User: The target is the Holliday junction resolvasome RuvABC endonuclease subunit from Pseudomonadota.

Target sequence: MKVLGFRGDPKAPRYAVVSEVGGAYTLENAASDNKLSVPAPIGEDADAERLDWLYHEILAIFDAHPGIAKVMIKQNEYTQNDTKAKRKSAHADAAVVLACAHRGIPVELKIYSSMPTTSRDTKQHAETRVGKTDKYWDNKMADAVNAAWWGLRRP

Starting minibinder: MLIEIVRAARAGFSSPSDQFDFAAEQVQDAPEVTQDLADRVAKVIWTRGDSDEDIAAALDRIERLVRRHDREHQ

Advisor: All structures and binding outcomes discussed here are computed predictions, not measurements.

User: What does Q28R do in the first trial?

Advisor: Binder Gln28 rests against and hydrogen-bonds to target Thr83, and has a backbone hydrogen bond with target Asn81. The calculation strongly disfavors the edit. The variant has no reliable docked position, so the starting design remains the template, the design that receives the next edits. A long, positive arginine may sit poorly beside target Lys86.

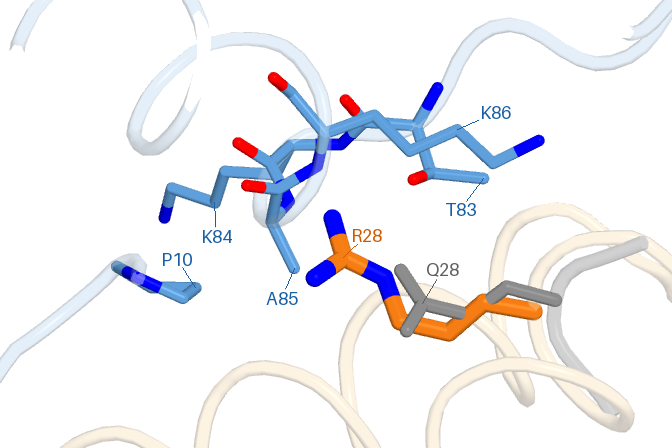
Q28R is overlaid on the template's pose near target Thr83 and Lys86, with the old side chain gray, the new one orange and target residues blue. In every panel, a dashed line is a polar contact in that particular model; some don't hold up in repeat predictions, and the text doesn't count them.

User: What about S17N with I45V?

Advisor: Binder Ser17 hydrogen-bonds to target Asp138, and binder Ile45 lies against target Pro10. The pair brings a large predicted loss and is dropped. No dependable complex emerges to inspect. Valine may be too short to reach the proline, but either edit could be responsible.

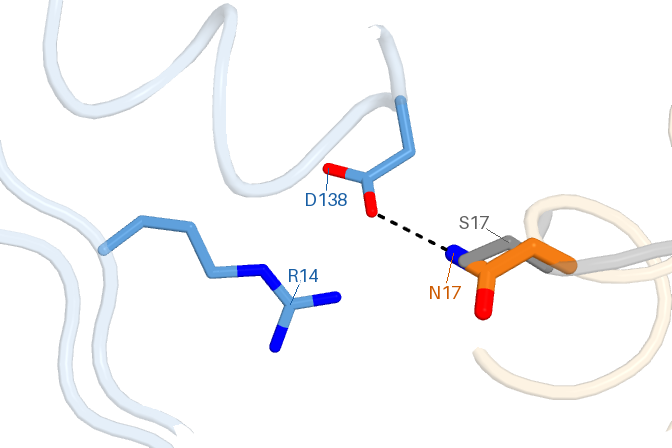
S17N is shown with target Arg14 and Asp138.

User: How does W46K fare?

Advisor: Binder Trp46 nestles among target Lys11, Val38, Glu44 and Arg50, with a backbone hydrogen bond to that lysine. The edit is heavily disfavored by the calculation, which cannot place the binder with confidence. A thin, positive chain probably cannot replace the broad indole ring. The template keeps its tryptophan.

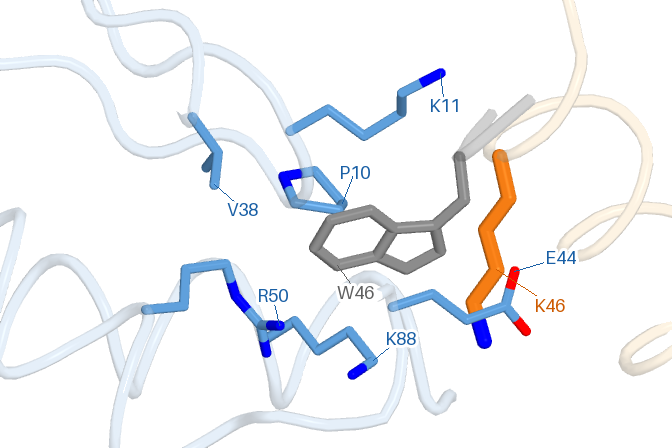
W46K appears among target Lys11, Val38, Glu44 and Arg50.

User: What happens with S17W and Q28D together?

Advisor: Binder Ser17 touches target Asp138, while binder Gln28 meets target Asn81 and Thr83. This is a predicted gain, and both edits enter the template. The new Trp17 lies against target Lys35 and Asp138. The new Asp28 keeps the glutamine's contacts and adds a salt bridge to target Lys86, although binder Asp50 loses its bridge to target Lys35. Wider packing, the new charge pair or both may account for the gain.

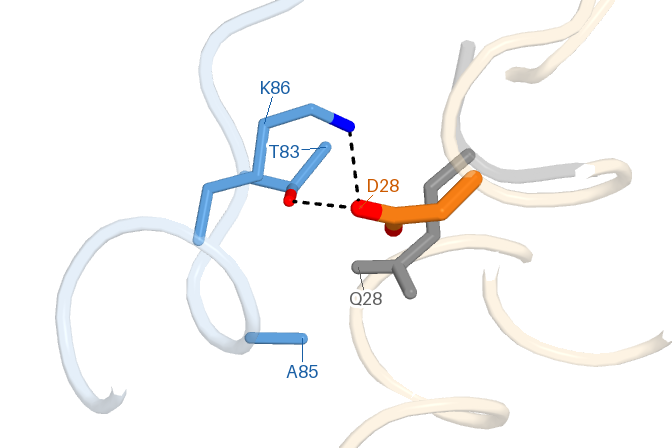
Q28D is shown beside target Thr83, Ala85 and Lys86.

User: And D18F with E25K?

Advisor: Binder Asp18 forms a salt bridge with target Lys123 and contacts target Asp138 and Asn139. Binder Glu25 pairs with target Lys140. The predicted loss is large, the binder's placement becomes uncertain, and the template stands. Removing both acids from their lysine partners, and making one positive, plausibly spoils the charge match.

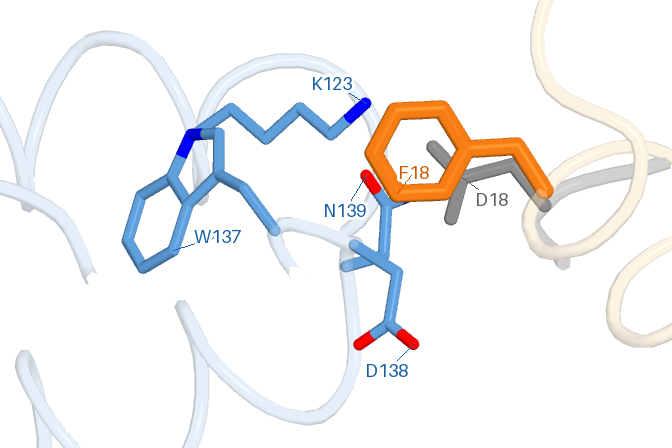
D18F is overlaid on the template's pose near target Lys123, Asp138 and Asn139.

User: What does W46Q give?

Advisor: In this template, binder Trp46 touches target Lys11, Val38, Gly43, Glu44 and Arg50. Glutamine is strongly disfavored by the calculation and is not kept. Again there is no trustworthy docking. Since a neutral replacement also suffers, the missing ring seems a better explanation than the earlier lysine's charge.

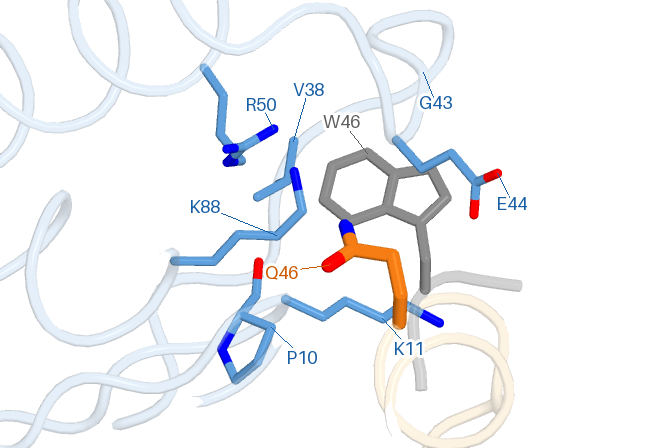
W46Q is drawn with target Lys11, Val38, Gly43, Glu44 and Arg50.

User: How about the loop edits A30Y and R48L?

Advisor: Binder Ala30 and Arg48 have backbone hydrogen bonds with target Asn81 and Lys11, respectively. A large predicted loss follows, and neither edit is retained. The model settles on no convincing arrangement. A bulky tyrosine might crowd its loop, but its effect cannot be separated from the leucine's.

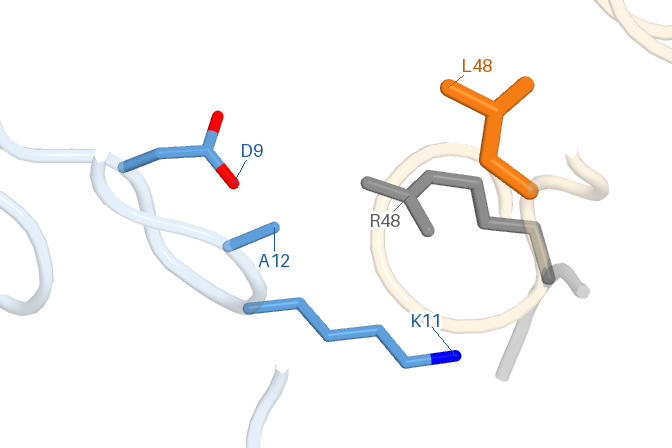
R48L is shown near target Asp9, Lys11 and Ala12.

User: What is the effect of D21N?

Advisor: Binder Asp21 forms a salt bridge with target Arg14 and leans on target Lys140, but it also sits near the target's negative Asp9 and Asp138. The calculation favors the edit, so it joins the template. The new Asn21 still touches Lys140 and hydrogen-bonds to target Asp138 and Asn139. Elsewhere, binder Glu25 gains a salt bridge to target Arg7, while binder Asp28 loses its bridge to target Lys86. The neutral amide probably relieves enough repulsion to outweigh giving up the pairing with arginine.

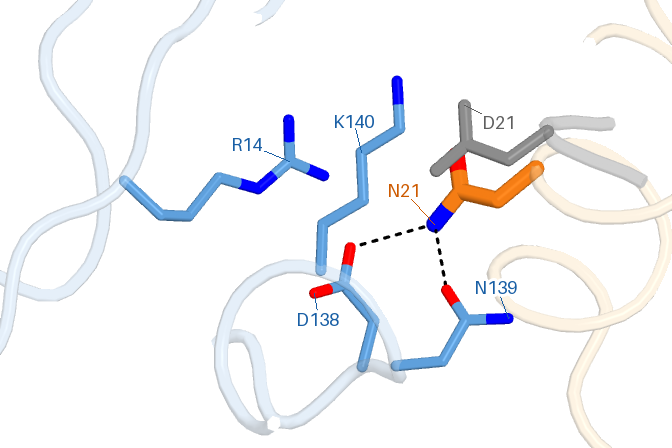
D21N appears with target Arg14, Asp138, Asn139 and Lys140.

User: Where do D28S and K43F lead?

Advisor: Binder Asp28 contacts target Asn81 and Thr83, and binder Lys43 forms a salt bridge with target Glu44. The result is a large predicted loss, leaving the template unchanged. The new Ser28 retains only the backbone bond with Asn81, and the phenylalanine merely grazes Glu44. Losing the threonine contact, the charge pair or both is the likely cost.

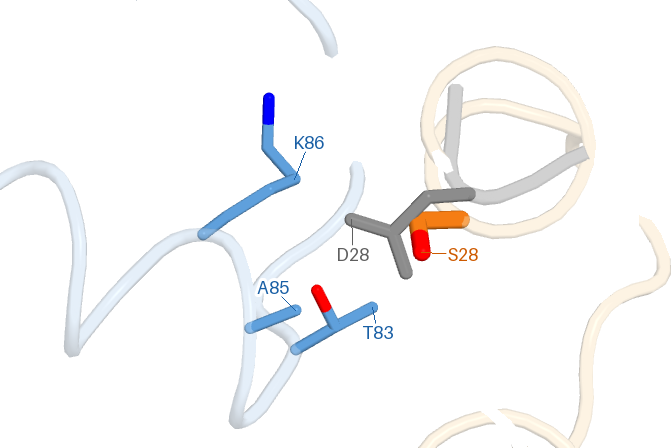
D28S is drawn beside target Thr83, Ala85 and Lys86.

User: What about D18N with V33I?

Advisor: Binder Asp18 pairs with target Lys123 and hydrogen-bonds to the backbone of target Asn139, while binder Val33 only brushes target Asn81. These edits are strongly disfavored by the calculation and discarded. The new Asn18 keeps the hydrogen bond but loses the salt bridge, and Ile33 stays at the binder's fringe. Binder Asp29 also stops resting on target Thr79, though binder Asp28 regains its bridge to target Lys86. The missing charge at position 18 is a plausible cause, but it is not tested alone.

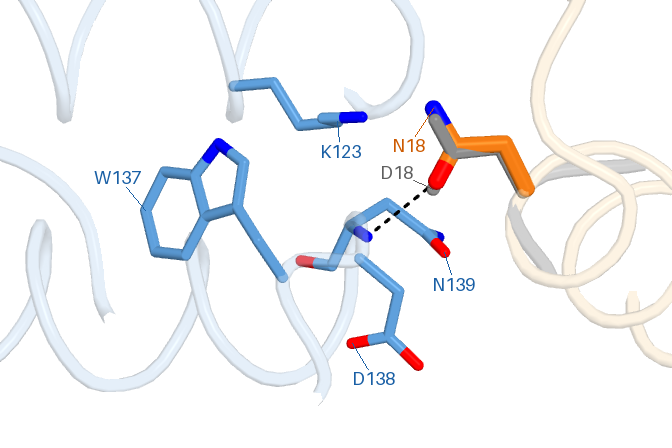
D18N is shown with target Lys123, Asp138 and Asn139.

User: How do D28Q and P31S turn out?

Advisor: Binder Asp28 engages target Asn81 and Thr83, whereas binder Pro31 scarcely reaches that asparagine. The predicted loss is large, so the template holds. The restored Gln28 makes the same contacts, the serine remains marginal, and binder Asp29 even adds a hydrogen bond to target Thr79. The contacts do not explain this result.

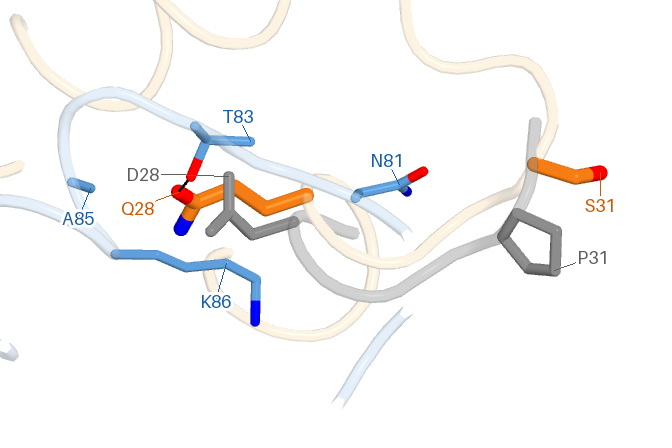
D28Q and P31S appear near target Asn81, Thr83 and Lys86.

User: What does W46Q do on the current template?

Advisor: Binder Trp46 still lies among target Lys11, Val38, Gly43, Glu44 and Arg50. Once more the calculation heavily disfavors glutamine and finds no reliable placement, so tryptophan stays. Having Asn21 elsewhere in the binder apparently does not compensate for the ring.

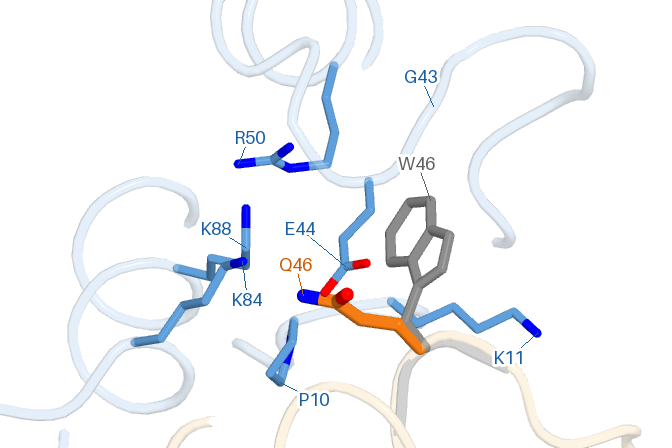
W46Q is overlaid on the template's pose near target Lys11, Gly43, Glu44 and Arg50.

User: And W46E?

Advisor: This replaces the same binder tryptophan, with its broad packing and backbone bond to target Lys11. It produces a large predicted loss and is set aside. The new Glu46 forms a salt bridge with target Lys88, but sits near the negative target Glu44 and lacks the ring's contacts. Positive, neutral and negative replacements all fare poorly, suggesting that this site needs a large hydrophobic surface.

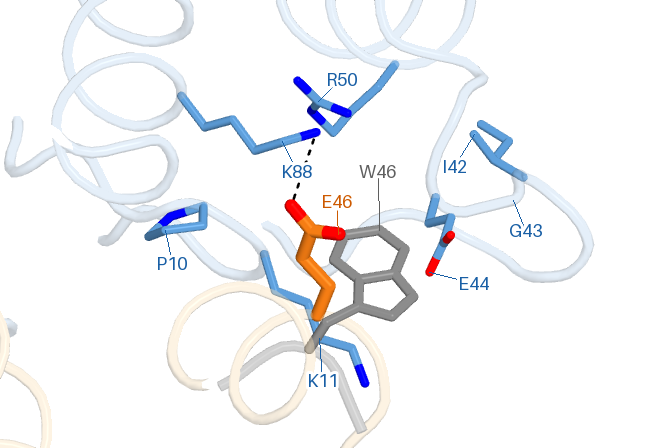
W46E is drawn with target Lys11, Glu44, Arg50 and Lys88.

User: What comes of F22R with A42Y?

Advisor: Binder Phe22 only skims target Ser119 and Asn139, and binder Ala42 rests on target Lys84. The pair is favored by the calculation and carried into the template. The new Arg22 hydrogen-bonds to target Ser119, including its backbone, and lies against Asn139. The new Tyr42 fits among target Pro10, Glu44, Lys84, Ala85 and Lys88, and hydrogen-bonds to the backbone of that glutamate. Binder Trp17 also reaches target Tyr136. Both edits appear to engage underused surface, so neither gets sole credit.

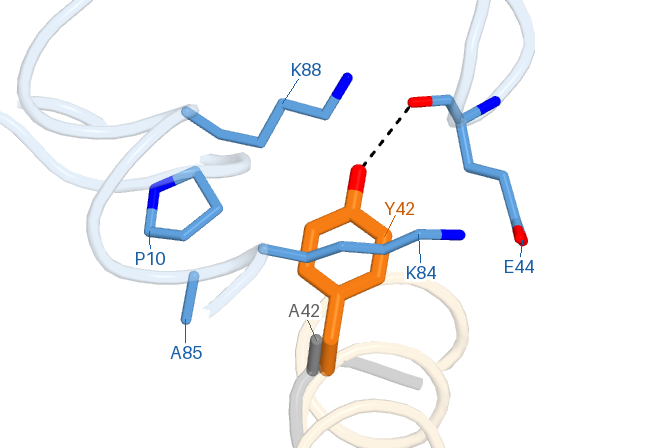
A42Y is shown among target Pro10, Glu44, Lys84, Ala85 and Lys88.

User: How do D39A and R48V compare with that template?

Advisor: Binder Asp39 hardly touches target Lys84. Binder Arg48 has a backbone bond with target Lys11, but also puts a positive charge near it. The prediction is essentially unchanged, and the template is kept. Neither new residue makes lasting contact, and binder Asn21 switches its hydrogen bonding from target Asp138 and Asn139 to target Arg14. Lost bonds may be offset by new ones and by reduced repulsion.

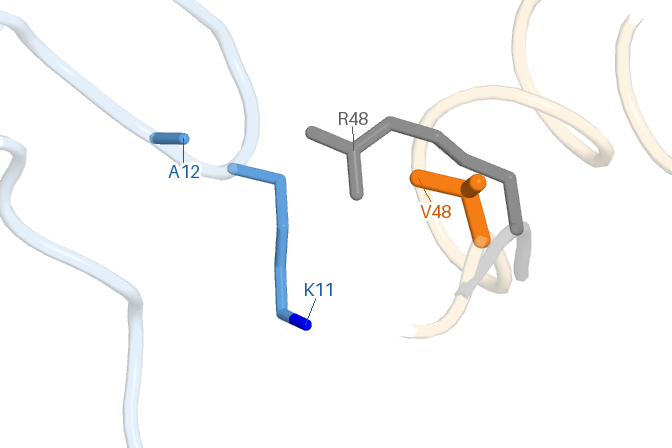
R48V appears beside target Lys11 and Ala12.

User: What about D29H with I45V?

Advisor: Binder Asp29 contacts target Thr79 and Asn81 and forms a salt bridge with target Lys86, while binder Ile45 sits against target Pro10. This is a predicted loss, and the edits are not adopted. Histidine keeps the Thr79 and Asn81 contacts but lacks the bridge, and binder Asp28 loses its own bridge to Lys86, present again in this template. Valine leaves Pro10 and just grazes target Lys11. Weaker charge pairing and reduced packing may both contribute.

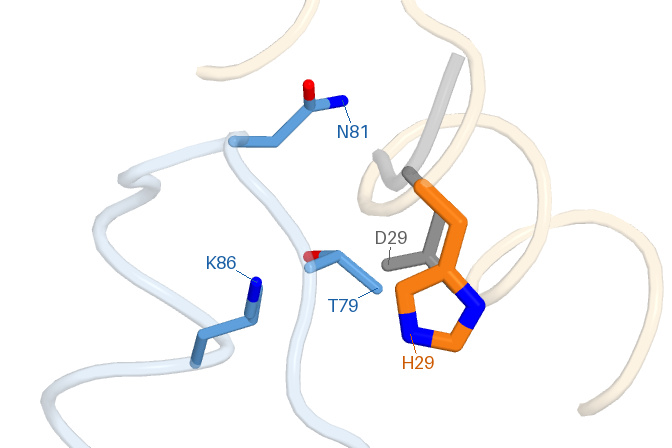
D29H is drawn with target Thr79, Asn81 and Lys86.

User: Which design is best overall, and what does this target want from a binder?

Advisor: The best carries S17W, D21N, F22R, Q28D and A42Y. It shows a large predicted gain over the start, with a confidently modelled interface.

Final sequence: MLIEIVRAARAGFSSPWDQFNRAAEQVDDAPEVTQDLADRVYKVIWTRGDSDEDIAAALDRIERLVRRHDREHQ

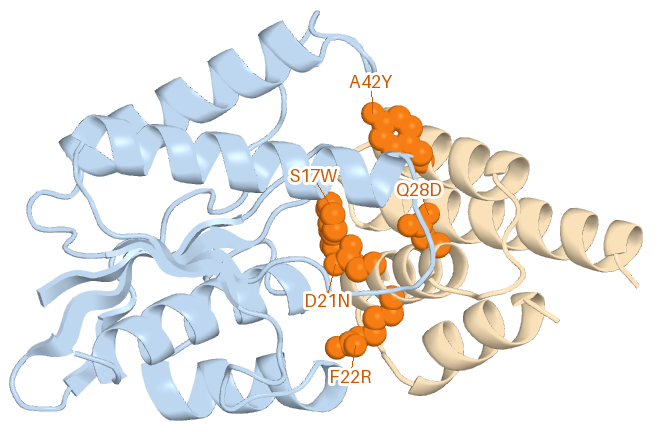
The whole final complex shows the target in pale blue and the binder in pale orange, with side chains that differ from the start as orange spheres.

The predictions favor large aromatic side chains on the binder's third helix. Trp46 has the clearest support, lying against the target's Pro10, Lys11, Val38, Gly43, Glu44 and Arg50. Binder Tyr42, Ile45 against target Pro10, and Lys43 opposite target Glu44 extend this patch, though their evidence comes from paired edits.

Along the second helix, the predictions favor charges matched to their surroundings: binder Asp18 facing target Lys123, binder Glu25 facing target Arg7, and binder Asp28 and Asp29 near target Lys86. Binder Trp17 adds packing and Arg22 adds hydrogen bonds. These preferences also rest mostly on paired edits, whereas a single edit supports neutral Asn21 on the binder, beside the target's acidic Asp138.

The calculation argues against replacing binder Trp46 with a flexible polar side chain, placing arginine at position 28, or making combinations that remove the binder's acids at 18, 28 or 29. Binder positions 39 and 48 seem more tolerant, at least of alanine and valine together.